A lone lysine stands out on this patch of PurS, a subunit of phosphoribosylformylglycinamidine synthase. It is the site's only positive charge, and it shares the surface with a few acidic residues, the end of a helix and two loops rich in hydrophobic side chains. Facing it is a 75-residue minibinder that makes contact through two helices.

The target: MATSVQISRETSGAGAKTRPGTLVGVSRVVVDVVLKPEISDPQGQAVLGALGRLGHDSIRSVRQGKHFVLEVDGTPDEAELKQIAETLLANPVIEDVELHLTTD

The starting binder: SIYLRLIRKLRERLVQLEELEPELVRAVREARAAGEISAAEAKQEIADIRAYIKGQKEEGRFYIAHFKVLYAASQ

Predicted structure:
């Protein structure tokens, strides 16, 4: 099941009287969080077993992940977004983060 | 063992989450003190932060338990 979290926070420069002008709208950034391929997924295995009990025998594997949609003011900073994902959205010990930056 | 290393790293991650929670709570309290949000909004936001961090910690503990089982099976 995908979980969507909208993260928005006004960034205040430390007392700056000038800020880089961010013209414009909101960028949509997708963060997909998936288990690293070498990490087993017991919840996915449980789902696979249940699917077999329901007669869906053609499914060979199930792995779950998390899906976050961020609305970001201005131009996204990919390094910052990756740090945010690794700090709060993912567990970097067992999960990989995939960023998809799109312009709406 | 790969499993023992994963367990050690996951425990370190739990500590990082335990340190992150009060940092987030403090930021909310500062916003309340600055008049950016109401007392009721701050209370709700703190509760939501704690619930989210708790969920992240529970996931980490689940995987620690999982890798302990895999380690035992590998003996």
């Amino acid at each position: 099941m995908a979980t969507s979290v909208q993260i928005s926070r006004e960034t205040s420069g430390a007392g700056a009287k000038t800020r880089p002008g961010t013209l414009v709208g909101v960028s949509r950034v997708v963060v997909d969080v998936v288990l690293k391929p070498e990490i087993s997924d017991p919840q996915g295995q449980a789902v696979l077993g249940a699917l077999g009990r329901l007669g869906h025998d053609s499914i060979r594997s199930v792995r779950q992940g998390k899906h976050f949609v961020l609305e970001v003011d201005g131009t996204p900073d990919e390094a910052e977004l990756k740090q945010i994902a690794e700090t709060l959205l993912a567990n970097p010990v067992i999960e990989d983060v995939e960023l998809h930056l799109t312009t709406d | 063992s790969i499993y023992l290393r994963l367990i050690r790293k996951l425990r370190e991650r739990l500590v990082q989450l335990e340190e992150l929670e009060p940092e987030l709570v403090r930021a909310v309290r500062e916003a309340r003190a600055a008049g950016e949000i109401s007392a009721a909004e701050a209370k709700q936001e703190i509760a939501d932060i704690r619930a989210y961090i708790k969920g992240q910690k529970e996931e980490g503990r689940f995987y620690i338990a999982h890798f302990k089982v895999l380690y035992a099976a590998s003996q």

Every structure and binding effect here is a model prediction, and experiments might tell a different story.

The binder's first helix lies against target I39 and the stretch from E86 to V93. Its second helix reaches L88, the lysine K66, and a hydrophobic patch around P42 and I94. Each candidate applies one or more swaps to the current lead, which at first is the starting binder. Swapped residues always belong to the binder.

What does I53->E + F62->Y + F67->W do? All three sit on the second helix. I53 grazes target L88, F62 rests on P42, and F67 lies against I39 and I94.

Result: The calculation strongly disfavors this candidate and finds no reliable pose for it. Larger aromatics may crowd the patch, or glutamate may sit poorly beside a leucine, but without a pose the cause stays open.

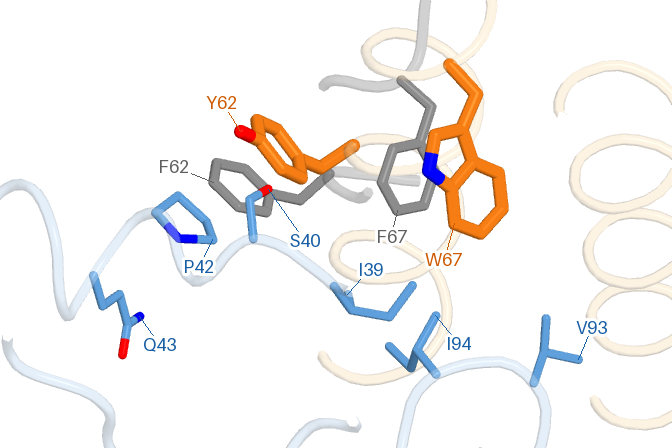
F67->W and F62->Y near target I39, P42 and I94, with old side chains in gray, new ones in orange and target residues in blue. In every panel, a dashed line is a polar contact in that particular model; the text follows the consensus of the predictions, so the two can differ.

How does R13->W + E30->A + Y63->F compare? On the first helix, R13 hydrogen bonds to the backbone of target E86, T87 and A90 and leans on P92, while E30 has no lasting contact. On the second, Y63 covers P42 and I94.

Result: The modelled interaction is essentially unchanged, and the current lead stays. W13 trades the hydrogen bonds for packing against N91, F63 adds L35 and I39 to the tyrosine's partners, and A30 makes no steady contact. Gains and losses may be cancelling.

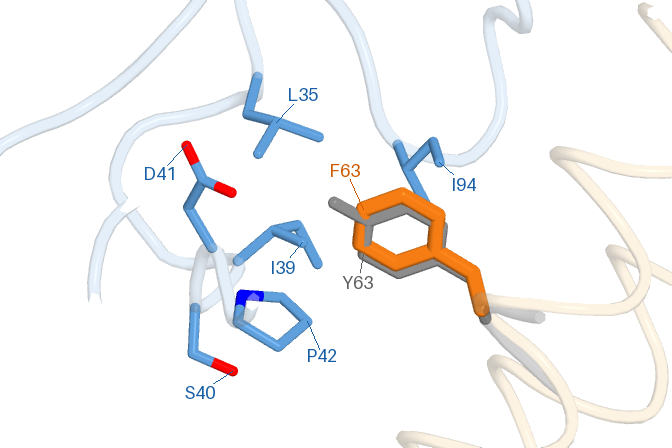
Y63->F beside target L35, I39, P42 and I94.

What about K9->Y + Y52->N + L70->R? K9, on the first helix, lies against target V93. On the second, Y52 both packs against L88 and hydrogen bonds to its backbone, and L70 brushes S40.

Result: This candidate is heavily disfavored by the calculation, with no trustworthy pose. Asparagine is probably too short to do both of the tyrosine's jobs, though either of the other swaps could also be responsible.

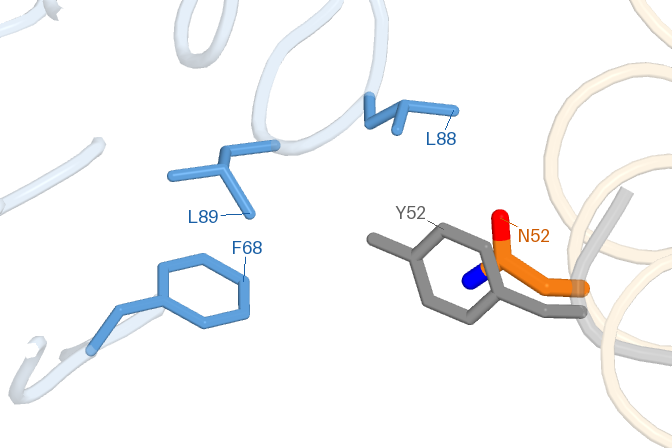
Y52->N near target F68, L88 and L89.

What happens with Q56->R alone? This second-helix glutamine hydrogen bonds to the backbone of target L88.

Result: The modelled interaction gets stronger, and this becomes the current lead. The arginine's own contacts do not explain why, since it loses the hydrogen bond and brings its charge close to the like charge of target K66. Elsewhere, binder F62 gains Q43 and binder Y63 gains L35 and I39, so the benefit may come from a better-seated helix.

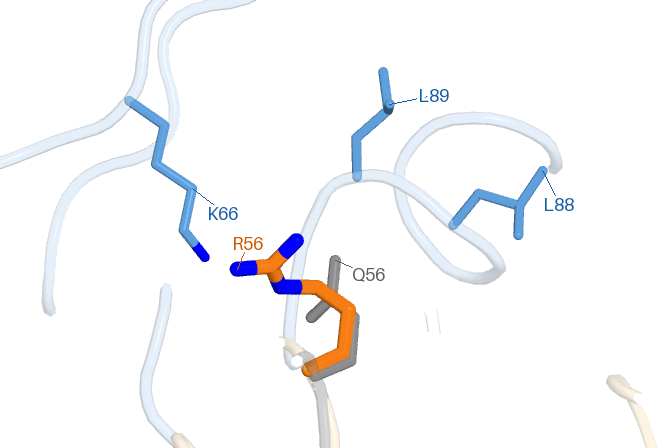
Q56->R with target K66, L88 and L89.

Where does L17->F + E59->W + F62->L land? L17, on the first helix, only skims target T87. E59, on the second, forms a salt bridge with K66 while sitting near the like-charged E95. F62 now covers P42 and Q43.

Result: The calculation disfavors it. W59 spreads over Q43, Q64, I94 and E95 and hydrogen bonds to E95, but the salt bridge is gone. L62 keeps the same partners and F17 stays marginal. Binder Y52 gains packing on L88, while L6 and L20 lose theirs on I39 and L88. The added surface may not repay the lost charge pair and first-helix contacts.

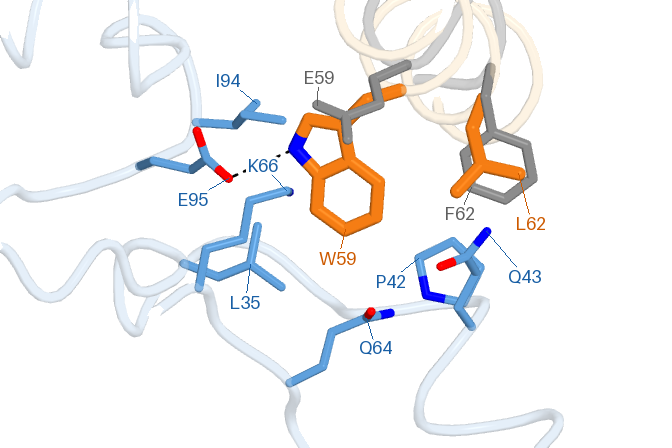
E59->W and F62->L among target P42, Q43, Q64, K66, I94 and E95.

And E12->N + R13->W + L17->Q, all on the first helix? E12 has no steady partner, R13 hydrogen bonds to the backbone of target E86, T87 and A90, and L17 skims T87.

Result: This candidate is favored by the calculation and takes over as the current lead, carrying R56 with it. W13 lies across N91 and V93, while N12 and Q17 make no lasting contact. Binder R56 leaves K66, packs against L88 and hydrogen bonds to the backbone of T87 and L88.

Carbonyls at the end of a helix are good partners for arginine, and removing R13 may free this spot for R56. That could be why W13 brought no net gain in the earlier candidate that still had Q56, although the accompanying swaps differ too.

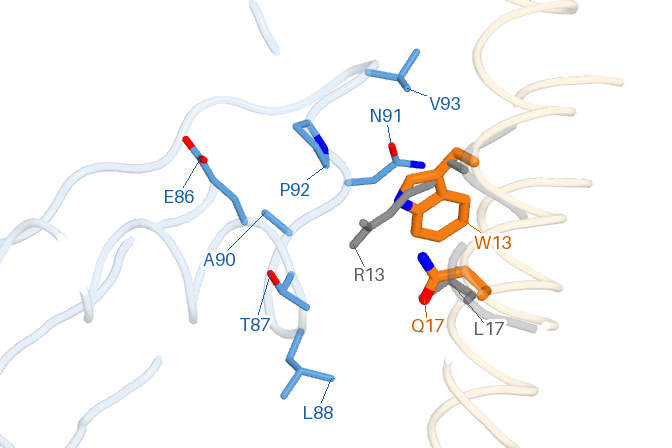
R13->W and L17->Q along target E86, T87, L88, A90, N91 and V93.

Does K57->M change anything? K57 is next to R56 on the second helix but has no steady contact with the target.

Result: The calculation is indifferent, so K57 stays. Methionine finds no partner either, which suggests the position lies outside the interface.

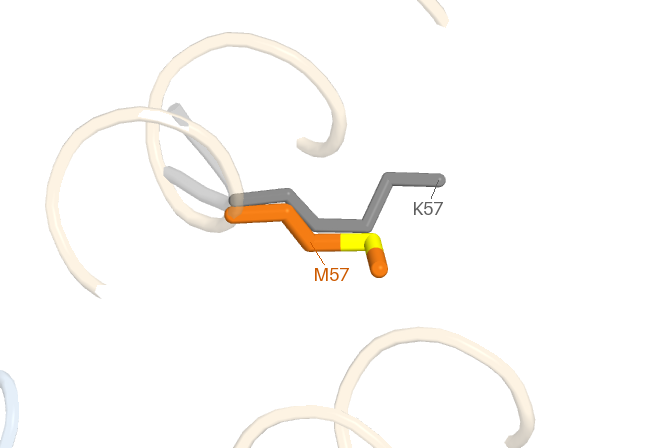
K57->M, with no target residue close enough to draw.

What comes of I2->K + V25->I + R56->N? I2 and V25, on the first helix, have no steady target contacts. In the current lead, R56 packs against target L88 and hydrogen bonds to the backbone of T87, L88 and A90.

Result: The modelled interaction gets much weaker, and the pose shifts. None of the new residues holds a contact. The likeliest reason is that asparagine cannot reach the backbone as the longer glutamine and arginine can, though the other swaps might disturb the binder itself.

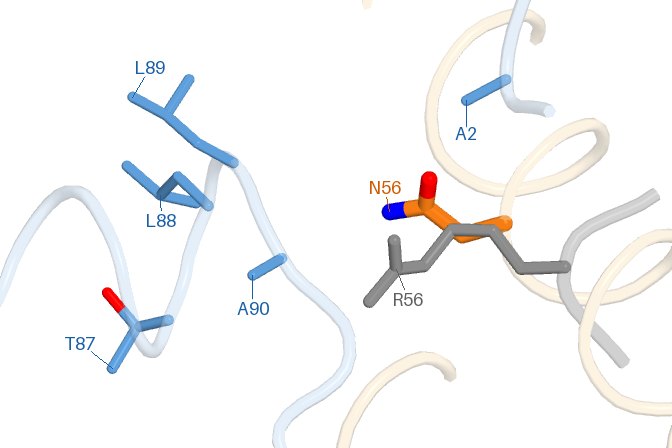
R56->N facing target T87, L88, L89 and A90.

What does N12->E do? It restores the original residue at a first-helix position where asparagine has no lasting target contact.

Result: The modelled interaction holds about level, and the current lead keeps N12. Glutamate makes no steady contact either. The earlier gain therefore probably came from W13, Q17 or both.

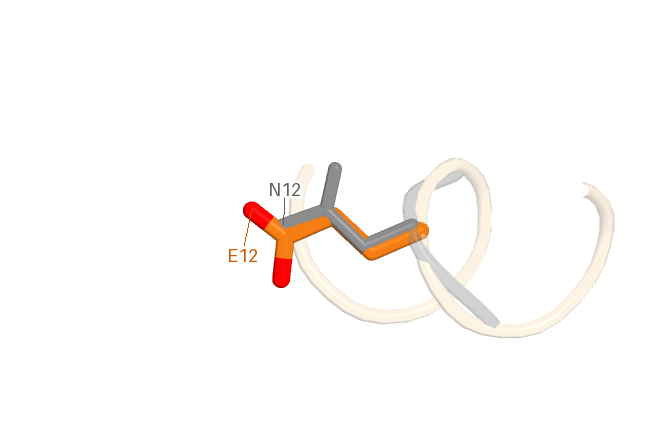
N12->E, with no target residue near enough to show.

How does Y63->S fare? The tyrosine, on the second helix, sits against target L35, P42 and I94.

Result: The calculation disfavors this single swap by a wide margin. Serine just grazes I94, and although binder E59 is no longer close to the like-charged E95, that does not make up the difference. The hydrophobic patch appears to need a large side chain covering it.

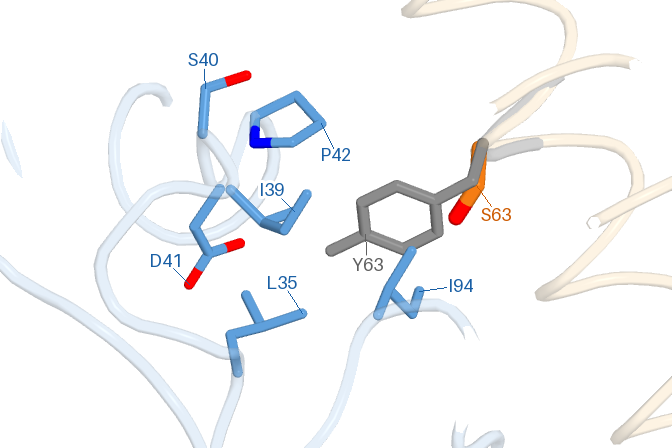
Y63->S opposite target L35, P42 and I94.

What follows from W13->F + E59->R + Y63->H? W13 lies on target N91 and V93, E59 pairs with K66 near E95, and Y63 covers L35, P42 and I94.

Result: The modelled interaction weakens sharply. F13 keeps N91 but loses V93. R59 forms a salt bridge with E95, yet both it and binder R56 now sit near the positive K66. H63 keeps the tyrosine's partners with a smaller, more polar ring. Charge repulsion and poorer hydrophobic cover could both contribute.

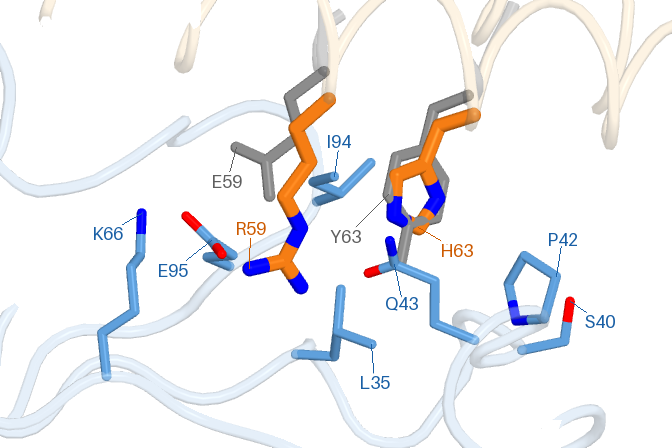
Y63->H and E59->R near target L35, P42, K66, I94 and E95.

What is the effect of L10->E + L20->N + R56->K? On the first helix, L10 rests on target V93 and L20 lightly touches T87 and L88. R56 packs against L88 and bonds to the backbone of T87, L88 and A90.

Result: Here the calculation is strongly against the candidate. E10 exchanges its V93 packing for a hydrogen bond to N91, and N20 only brushes T87. K56 still bonds to T87 and L88 but loses A90 and the packing. Lysine may be an incomplete substitute for arginine's broad, flat tip, and a charge beside V93 may be costly too.

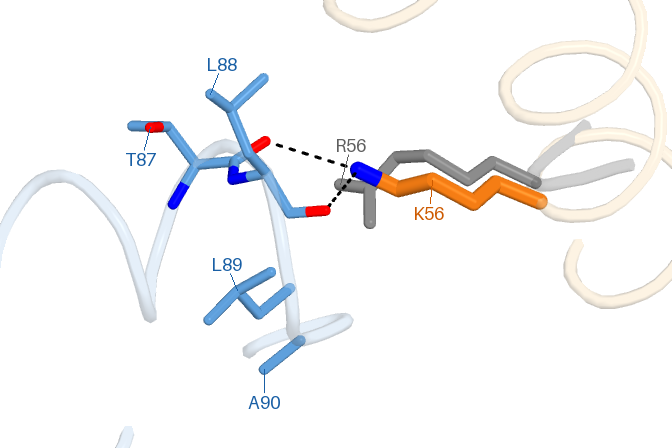
R56->K beside target T87, L88, L89 and A90.

What if the only swap is L6->A? This leucine, early in the first helix, packs against target I39.

Result: The modelled interaction gets weaker. Alanine loses I39 and makes only a glancing contact with V93, so leucine's hydrophobic reach seems useful here.

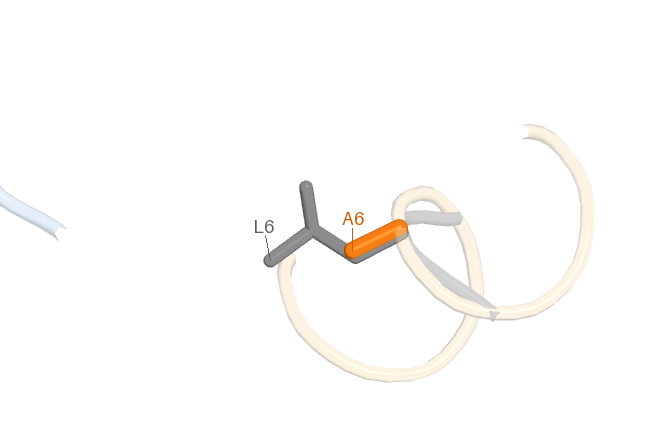
L6->A, with the old binder laid onto the new pose and no target residue close enough to draw.

How does K9->L + L20->N + Y63->R turn out? K9 lies on target V93, L20 skims T87 and L88, and Y63 covers L35, P42 and I94.

Result: It is disfavored by the calculation. L9 keeps V93, and N20 brushes only T87. R63 reaches L35 and I94 but loses P42. Arginine's long chain may replace some of the ring's packing, though it brings a charge to a hydrophobic patch, and the swaps cannot be judged separately.

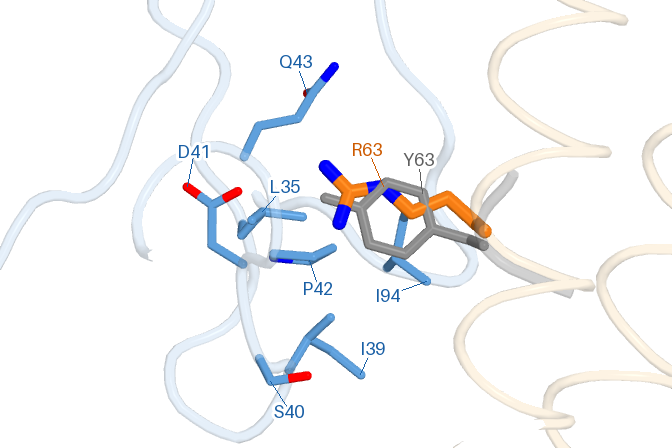
Y63->R among target L35, I39, P42 and I94.

What does the calculation make of W13->Q + F62->V + L70->T? W13 spans target N91 and V93, F62 covers P42 and Q43, and L70 brushes S40.

Result: A much weaker modelled interaction emerges. Q13 keeps only N91, V62 scarcely reaches P42 and Q43, and T70 loses contact. Binder F67 also lets go of I94. Binder Q17 and L20 gain contacts around T87 and L88, but these apparently cannot offset the thinner packing elsewhere.

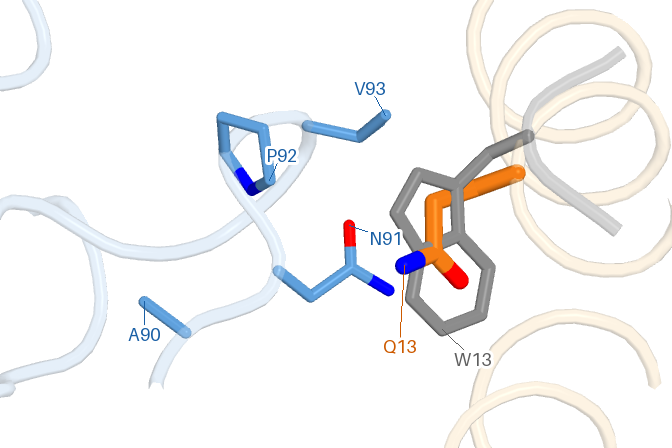
W13->Q next to target A90, N91, P92 and V93.

What about W13->N + E59->Q + L70->Y? W13 packs against target N91 and V93, E59 holds the salt bridge to K66, and L70 is just within reach of S40.

Result: The calculation strongly disfavors the combination. N13 only grazes its loop, and Y70 remains marginal. Q59 packs against I94 and hydrogen bonds to E95 but cannot form the salt bridge. Binder R56 again lies near K66, and F62 loses Q43. Giving up both the large ring and the charge pair is a plausible cause.

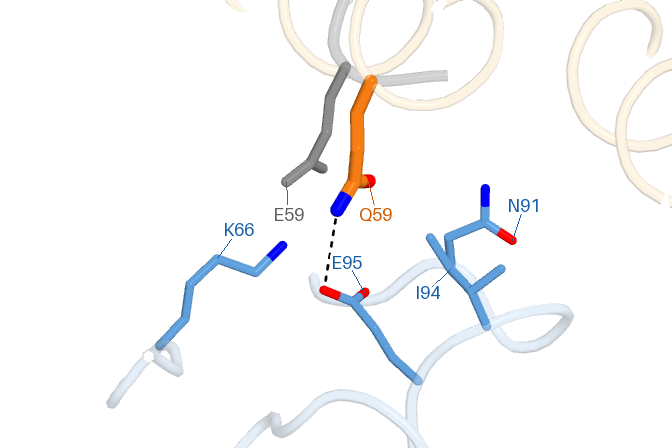
E59->Q near target K66, N91, I94 and E95.

The best design overall is the start with E12->N + R13->W + L17->Q + Q56->R. Its modelled interaction is far stronger than the starting binder's, and its interface is predicted with confidence.

The final binder: SIYLRLIRKLRNWLVQQEELEPELVRAVREARAAGEISAAEAKQEIADIRAYIKGRKEEGRFYIAHFKVLYAASQ

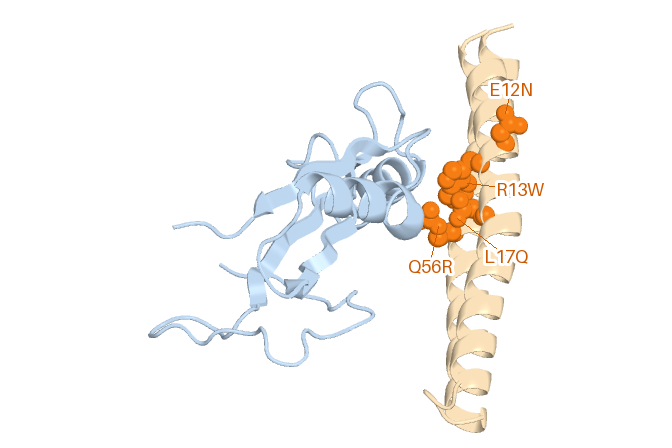
The final complex, with the target in pale blue, the binder in pale orange and the side chains that differ from the start as orange spheres.

So what does this target want from a binder? The predictions favor hydrophobic cover for its loops and the patch around P42. The clearest cases are a large aromatic at binder position 63, over target L35, P42 and I94, and leucine at 6, against I39. Tyrosine is retained at 63, and phenylalanine looks tolerable. Binder F62, F67 and H66 complete that side, with H66 hydrogen bonding to S40. K9, L10 and W13 gather around target V93, though their roles were tested only in combinations or inferred from contacts.

At the end of the target's helix, the predictions favor arginine at binder position 56, reaching the backbone of T87, L88 and A90, with Y52 also bonding to L88. Opposite the lone lysine, K66, they point to glutamate at 59, since every candidate that replaced it was disfavored, always alongside other swaps. Positions 12 and 57 look permissive. The changes to avoid are shrinking the side chains at 6, 13, 56, 62 or 63, putting charges against the hydrophobic surfaces, and giving up the salt bridge for extra contact area.